# Mutational analysis of a nanobody designed against YgiN

The site on the target, the quinol monooxygenase YgiN from Actinomycetes, posed a mixed chemical problem. A helical stretch displayed nonpolar side chains among acidic ones, and a nearby loop added further carboxylates. A binder had to cover this surface while compensating for the water displaced from its polar groups.

Target sequence: MHVLAEVRIGDLEQFLDVFADEGLGVRKGHGCRGTQVFTPADEDGRVVVLLDFPDHAAFEAFRTDPDAPPVMRRGGAQGPPTFTVLERVGVFPH

Starting nanobody: QVQLQESGGGLVQAGGSLRVSCAASGRTRLLVVRAWFRQAPGKEREFLAAMIGSKREYYGDSVRGRFTISRDYAKNSVDLQLDGLRPEDTAVYYCAARTLWSSDLDPSEFAYWGQGTQVTVSS

Co-folded model of the target and the binder:
């Protein structure tokens, strides 16, 4: 199950430092299987994260975890993320 | 549009120390891995050290314990302190950088390179 998260941030290096350490602990604690982090090519101060959770219950537990907001603030998040739950409609081989 | 410029190379006696610096300019805010390599004549580029983000340091086996990588945020630079220098450390020292957060430190994974600075260690 894939989820797209969008959040405004102050500094990309600060965000990734926290995302790769403390943030990893929170995500793995809820069974997150992997992530990719993007920033819009023509815009500063926003990150787009593709999250992979085993099911909706795992994502909901992650989304409501009270340990997550302090970690996000340490990573320079300038507000709560917006989440879009995705339906996979195709997988194409290379 | 990222430019990297090395400085601080020179001639030093064996057992001596030198500090090389790599200043970054342009669109540097996306740089998340910064590294140092070297190349002696007739040899492949050798990985020396990398900083991933602000805290994660990696070192090549030949320089571990002798070289120290650091960031200078005021100068927007990544520096390499070279201690216990030996004649075999003689090479051109290159700074490299990239935007992808990864621990794969092969030279082919780096998009941006400086022109290099010569370090010569006399016996």
């Amino acid at each position: 199950m894939h989820v797209l998260a969008e959040v405004r941030i102050g500094d990309l290096e600060q965000f990734l430092d926290v995302f790769a350490d403390e943030g990893l602990g929170v995500r793995k604690g809820h069974g997150c299987r992997g992530t990719q982090v993007f920033t819009p090519a023509d815009e500063d101060g926003r990150v787009v994260v593709l999250l992979d959770f085993p099911d909706h219950a795992a994502f909901e537990a992650f989304r409501t975890d009270p340990d997550a907001p302090p970690v996000m603030r340490r990573g320079g998040a300038q507000g709560p993320p917006t989440f879009t739950v995705l339906e996979r409609v195709g997988v194409f081989p290379h | 549009q990222v430019q990297l410029q090395e400085s601080g190379g020179g001639l030093v006696q064996a057992g001596g120390s030198l500090r090389v610096s790599c200043a970054a300019s342009g669109r540097t805010r996306l740089l998340v891995v910064r590294a140092w390599f070297r190349q002696a004549p007739g040899k492949e580029r050798e990985f020396l050290a990398a900083m991933i983000g602000s805290k994660r340091e990696y070192y090549g086996d030949s320089v571990r314990g002798r070289f120290t990588i650091s960031r200078d945020y005021a100068k927007n630079s990544v520096d390499l302190q070279l201690d216990g220098l030996r004649p075999e450390d003689t090479a051109v020292y290159y700074c490299a950088a990239r935007t992808l957060w990864s621990s794969d430190l092969d030279p082919s994974e780096f998009a941006y390179w400086g022109q290099g600075t010569q370090v010569t260690v006399s016996s």

Residues were numbered sequentially along each chain, not by an antibody scheme. Each mutation was compared with the parent sequence, meaning the best design at that point. All structures and effects were predicted by computation, and none was tested in the laboratory.

## 1. S54Y

S54Y, in CDR2, was predicted to be strongly deleterious. The binder's Ser54 had rested against target Glu13 and formed two hydrogen bonds with Asp17, one through its own backbone. The variant could not be placed reliably, perhaps because this close polar contact left no room for a ring.

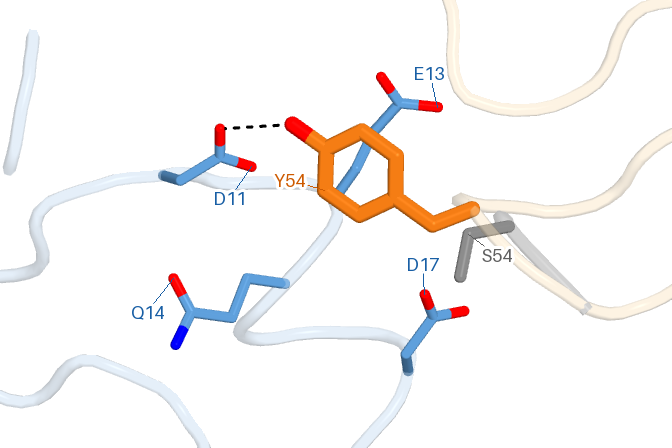
S54Y, with the old side chain in gray, the new one in orange and target residues, including Glu13 and Asp17, in blue. Each close-up shows one of several predicted models, with close polar atoms joined by dashes; the text follows the consensus of the predictions, so the two can differ.

## 2. W101Y

In CDR3, W101Y was predicted to be beneficial. Tyrosine kept tryptophan's packing against target Leu16, Asp17 and Ala20 and added a hydrogen bond to Asp17. This gain apparently outweighed the loss of hydrogen bonds from binder Arg56 to the target's Ala20 backbone and from binder Tyr73 to target Glu13. The variant became the parent sequence.

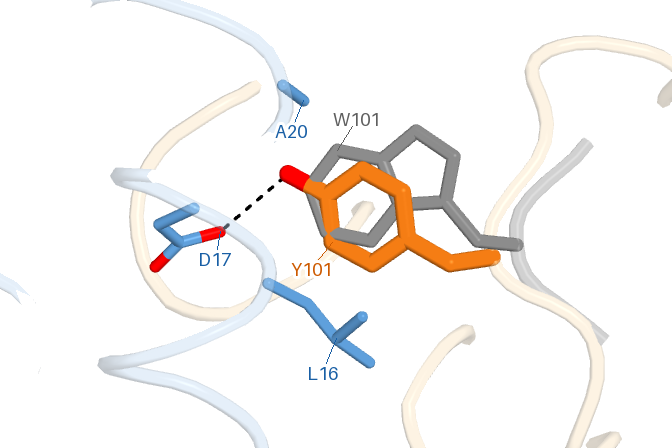
W101Y beside target Leu16, Asp17 and Ala20.

## 3. R29M

The CDR1 mutation R29M was predicted to be deleterious. Methionine still lay against target Asp44 but lacked arginine's salt bridge to it and hydrogen bond to the Pro40 backbone. Binder Arg27 gained a salt bridge to target Asp44 and a hydrogen bond to the Glu43 backbone, which seemingly did not replace the lost charge.

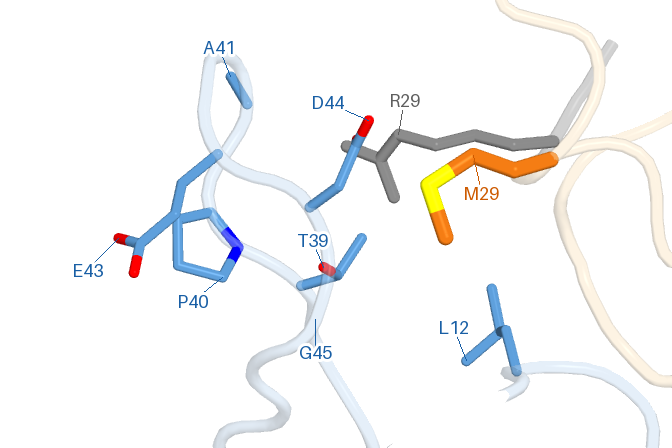
R29M at the target loop containing Pro40, Glu43 and Asp44.

## 4. L31G

A deleterious effect was predicted for L31G in CDR1. Both residues only grazed target Glu13, so the contacts did not explain the result. Glycine may have loosened the loop.

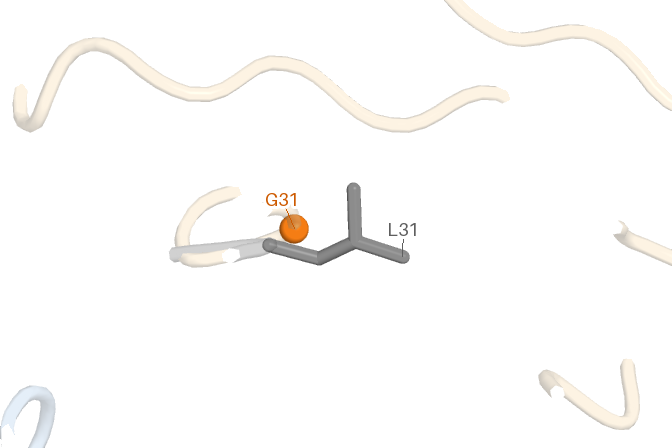
L31G, with no target residue near enough to be drawn.

## 5. G53R

G53R, in CDR2, was predicted to be highly deleterious. The binder's Gly53 had made marginal contact with target Glu13 and Asp17, and the variant had no dependable binding geometry. Although arginine complements these acids in charge, its bulk probably could not be accommodated.

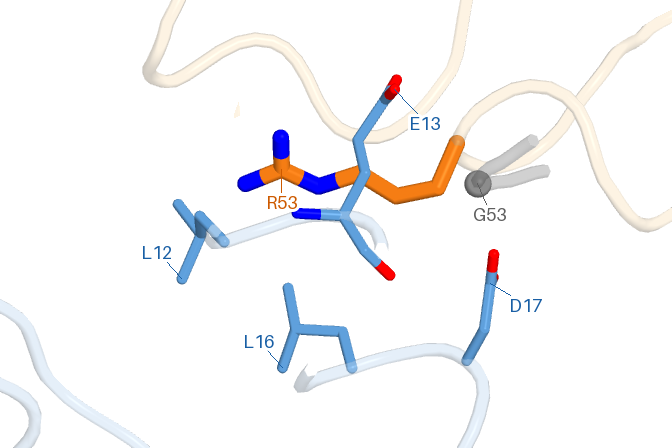
G53R laid onto the earlier design's pose, near target Leu12, Glu13, Leu16 and Asp17.

## 6. K55V

The prediction for K55V in CDR2 was neutral. Valine settled against target Asp17, which lysine had scarcely reached, and binder Arg56 regained its hydrogen bond to the target's Ala20 backbone. Losing a positive charge near an acidic surface may have offset these gains. Lysine was retained.

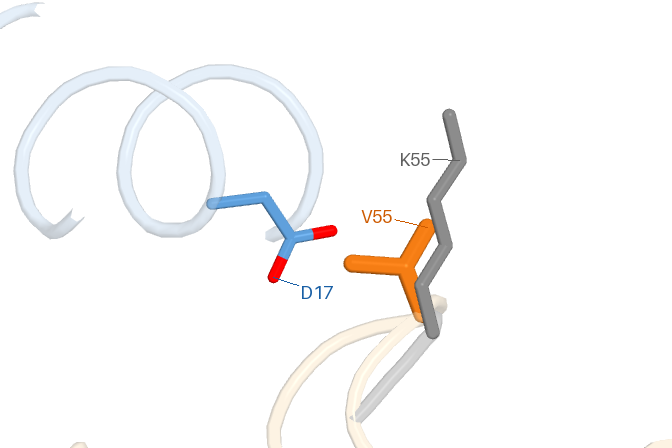
K55V next to target Asp17.

## 7. L30K

L30K, in CDR1, was predicted to be beneficial. Leucine had only brushed target Leu12 and Thr39. Lysine packed against target Leu12 and Asp44 and donated hydrogen bonds to Thr39 and the backbones of Pro40, Ala41 and Glu43. Its flexible chain appeared to deliver an ammonium group into a cluster of loop oxygens. L30K joined W101Y in the parent sequence.

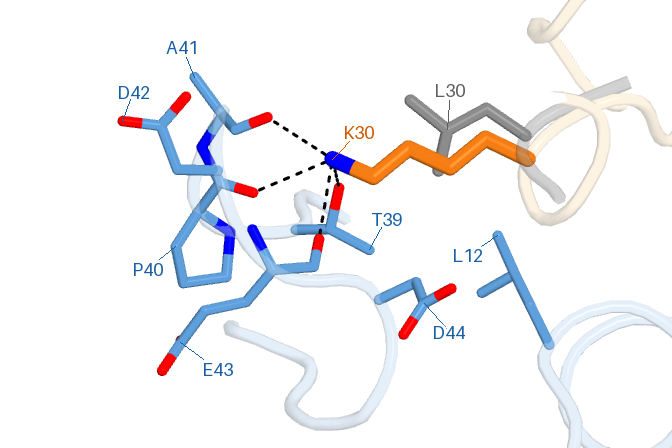
L30K with target Leu12 and the loop from Thr39 to Asp44.

## 8. R29K

R29K was predicted to be neutral. In the binder's CDR1, lysine preserved the packing against target Asp44 but not the salt bridge. A long, positive side chain near the acidic loop may therefore have sufficed without a direct ion pair. The parent sequence kept arginine.

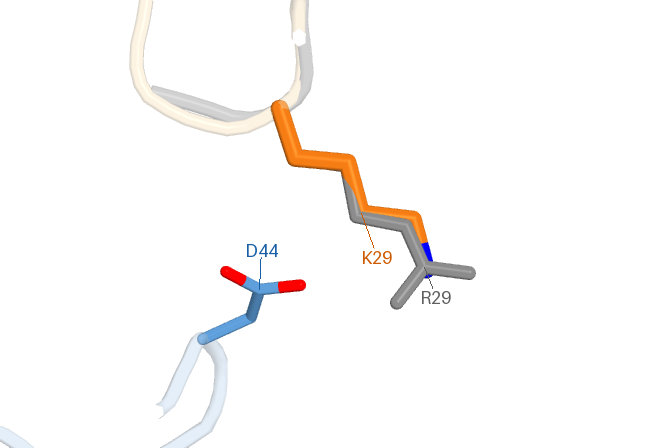
R29K beside target Asp44.

## 9. R34K

For R34K in CDR1, the predicted effect was neutral. Arginine had made no persistent contact with the target, whereas lysine formed a salt bridge with target Glu13. The cost of desolvating both charges may have cancelled the gain, and the mutation was not carried forward.

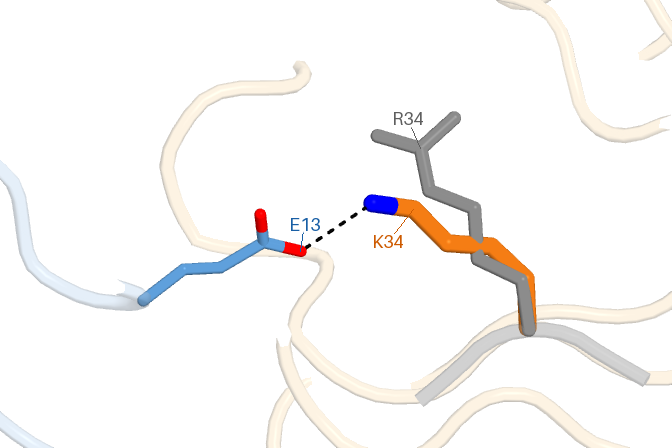
R34K near target Glu13.

## 10. V32A

V32A, in CDR1, was predicted to be deleterious. Valine had nestled against Leu12, Glu13 and Leu16 on the target helix, while alanine maintained no contact. The two extra methyl groups were probably needed to reach this largely nonpolar patch.

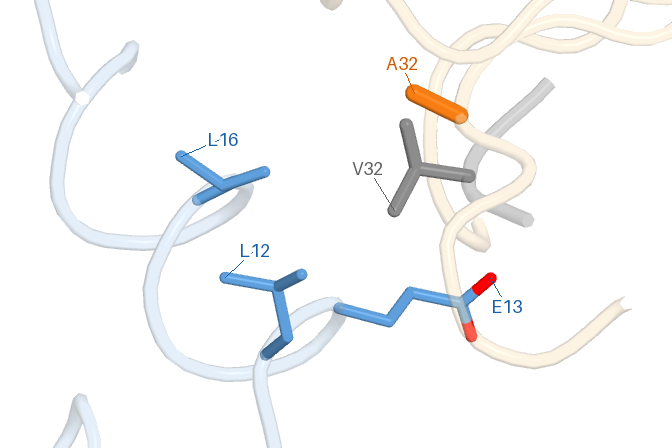
V32A facing target Leu12, Glu13 and Leu16.

## 11. R29H

The predicted effect of R29H was deleterious. Histidine stayed against target Asp44 but replaced the salt bridge with a hydrogen bond. Neighboring binder Lys30 also lost its packing on target Asp44 and its hydrogen bond to the Glu43 backbone. A shorter, mostly uncharged residue thus seemed to weaken contacts at both CDR1 positions.

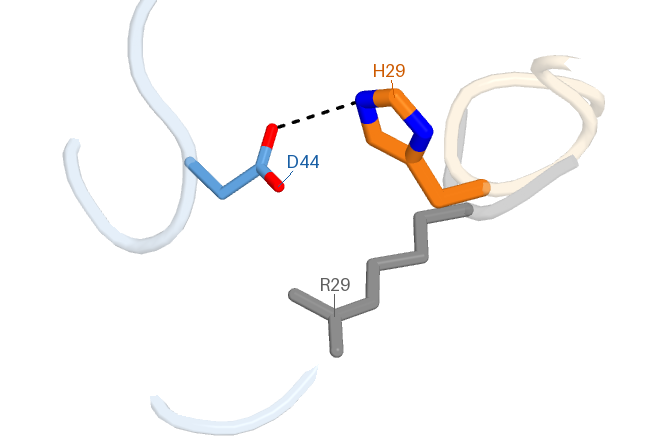
R29H alongside target Asp44.

## 12. R29V

R29V was predicted to be severely deleterious. In place of arginine's packing and salt bridge, valine made only glancing contact with target Leu12 and Asp44, and binder Lys30 no longer lay against target Asp44. Valine lacks both charge and reach, which plausibly explained the largest penalty seen at this position.

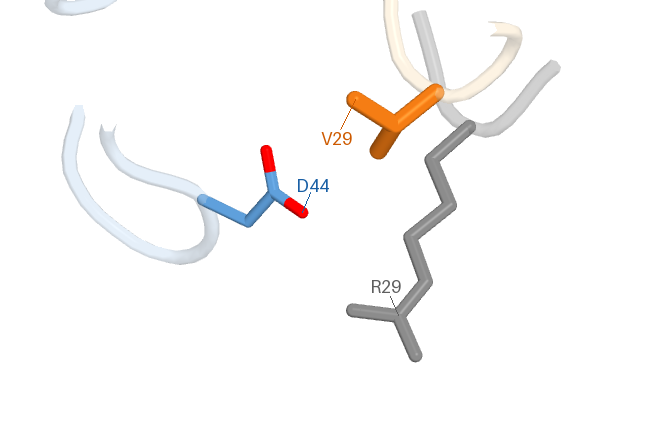
R29V opposite target Asp44.

## 13. Y101Q

In CDR3, Y101Q was predicted to be strongly deleterious. Tyrosine had covered target Leu16, Asp17 and Ala20 and hydrogen-bonded to Asp17, and no reliable complex was obtained with glutamine. Because glutamine can also donate hydrogen bonds and tryptophan had supported an interface, the aromatic surface was probably the essential feature.

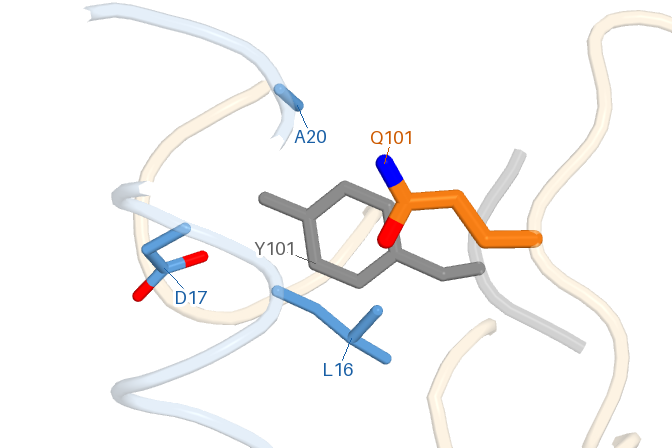
Y101Q with target Leu16, Asp17 and Ala20.

## 14. G53I

A strongly deleterious effect was predicted for G53I. Glycine had lightly touched target Glu13 and Asp17, whereas the isoleucine variant could not be positioned with confidence. A branched side chain may have crowded the target helix or distorted CDR2.

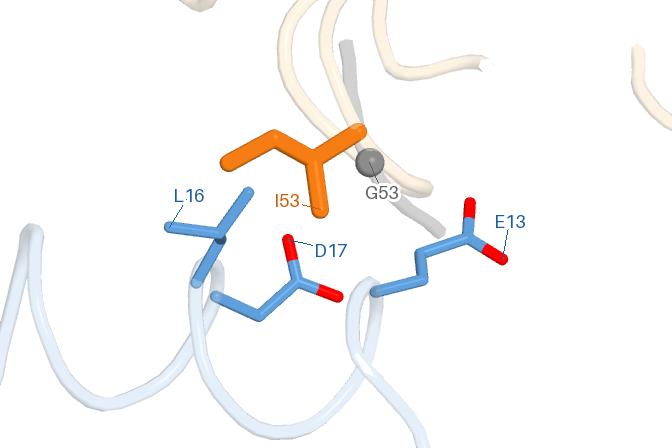
G53I near target Glu13, Leu16 and Asp17.

## 15. G53N

G53N was predicted to be highly deleterious. Glycine's slight contacts with target Glu13 and Asp17 gave way to an uncertain placement of the binder. Even a smaller, polar replacement was not tolerated, suggesting a constraint of space or backbone conformation.

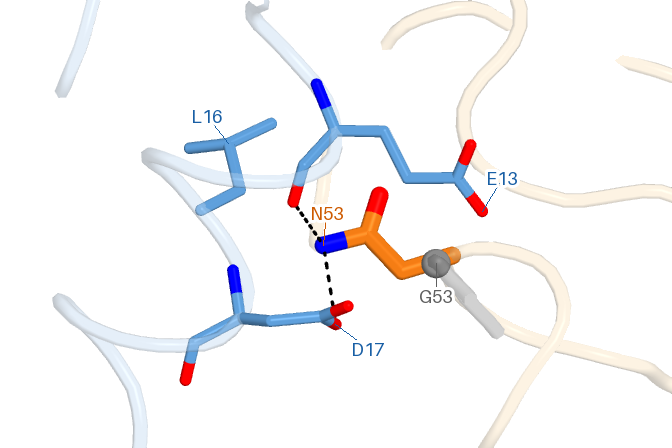
G53N beside target Glu13, Leu16 and Asp17.

## 16. G53R

G53R, repeated in the parent sequence that now carried Lys30, was again predicted to be severely deleterious. With arginine replacing the glycine beside target Glu13 and Asp17, no credible complex emerged. The added CDR1 contacts apparently could not compensate.

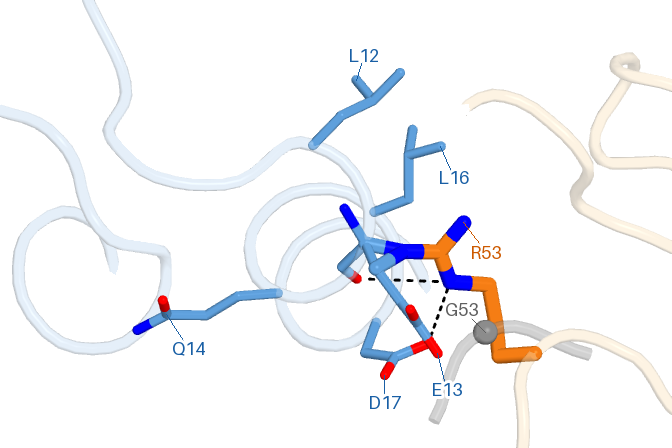
G53R with target residues including Glu13, Leu16 and Asp17.

## 17. K30G

K30G was predicted to be strongly deleterious. Glycine retained only a faint contact with target Leu12, losing the packing on Leu12 and Asp44 and all of lysine's hydrogen bonds to the target loop. This supported the inference that the lysine side chain anchored CDR1.

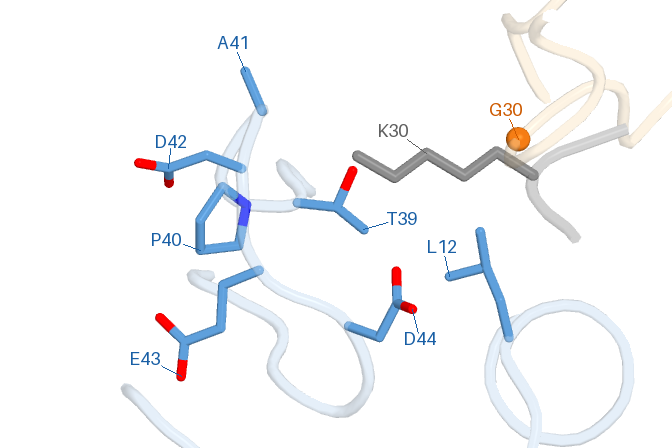
K30G with target Leu12 and the loop from Thr39 to Asp44.

## Final design and requirements of the site

The best design was W101Y/L30K. It was predicted to be a large improvement on the starting nanobody, although confidence in its modelled interface was only moderate.

Final sequence: QVQLQESGGGLVQAGGSLRVSCAASGRTRKLVVRAWFRQAPGKEREFLAAMIGSKREYYGDSVRGRFTISRDYAKNSVDLQLDGLRPEDTAVYYCAARTLYSSDLDPSEFAYWGQGTQVTVSS

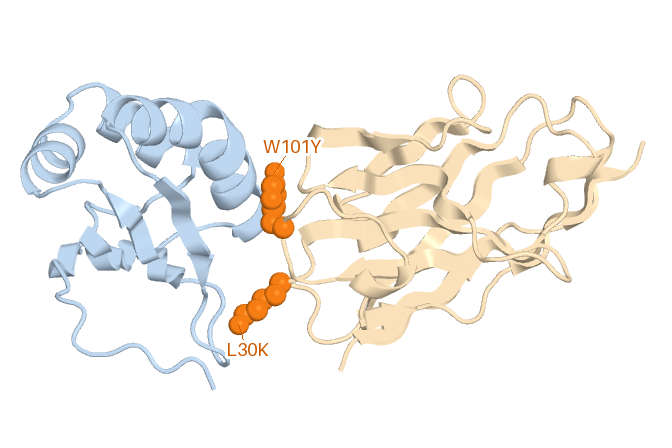
The final complex, with the target in pale blue, the binder in pale orange and the side chains changed by W101Y/L30K as orange spheres.

At the target's acidic loop, the predictions favored lysine at binder position 30, to bond with target Thr39 and the nearby backbone oxygens. They also favored a long cation, arginine or lysine, at binder position 29 beside target Asp44. Along the target helix, they favored binder Val32 against target Leu12 and Leu16, and an aromatic ring at binder position 101, preferably tyrosine for its hydrogen bond to target Asp17. Binder Ser54, Arg56 and framework Arg71 supplied polar contacts to target Asp17, the Ala20 backbone and Glu13, respectively.

Within the binder, the predictions disfavored replacing Gly53, placing a bulky ring at position 54, removing the charge at 29 or the ring at 101, and truncating residues 30 to 32. New contacts at binder positions 34 and 55 brought no predicted benefit, so an added contact alone was not evidence of a better design.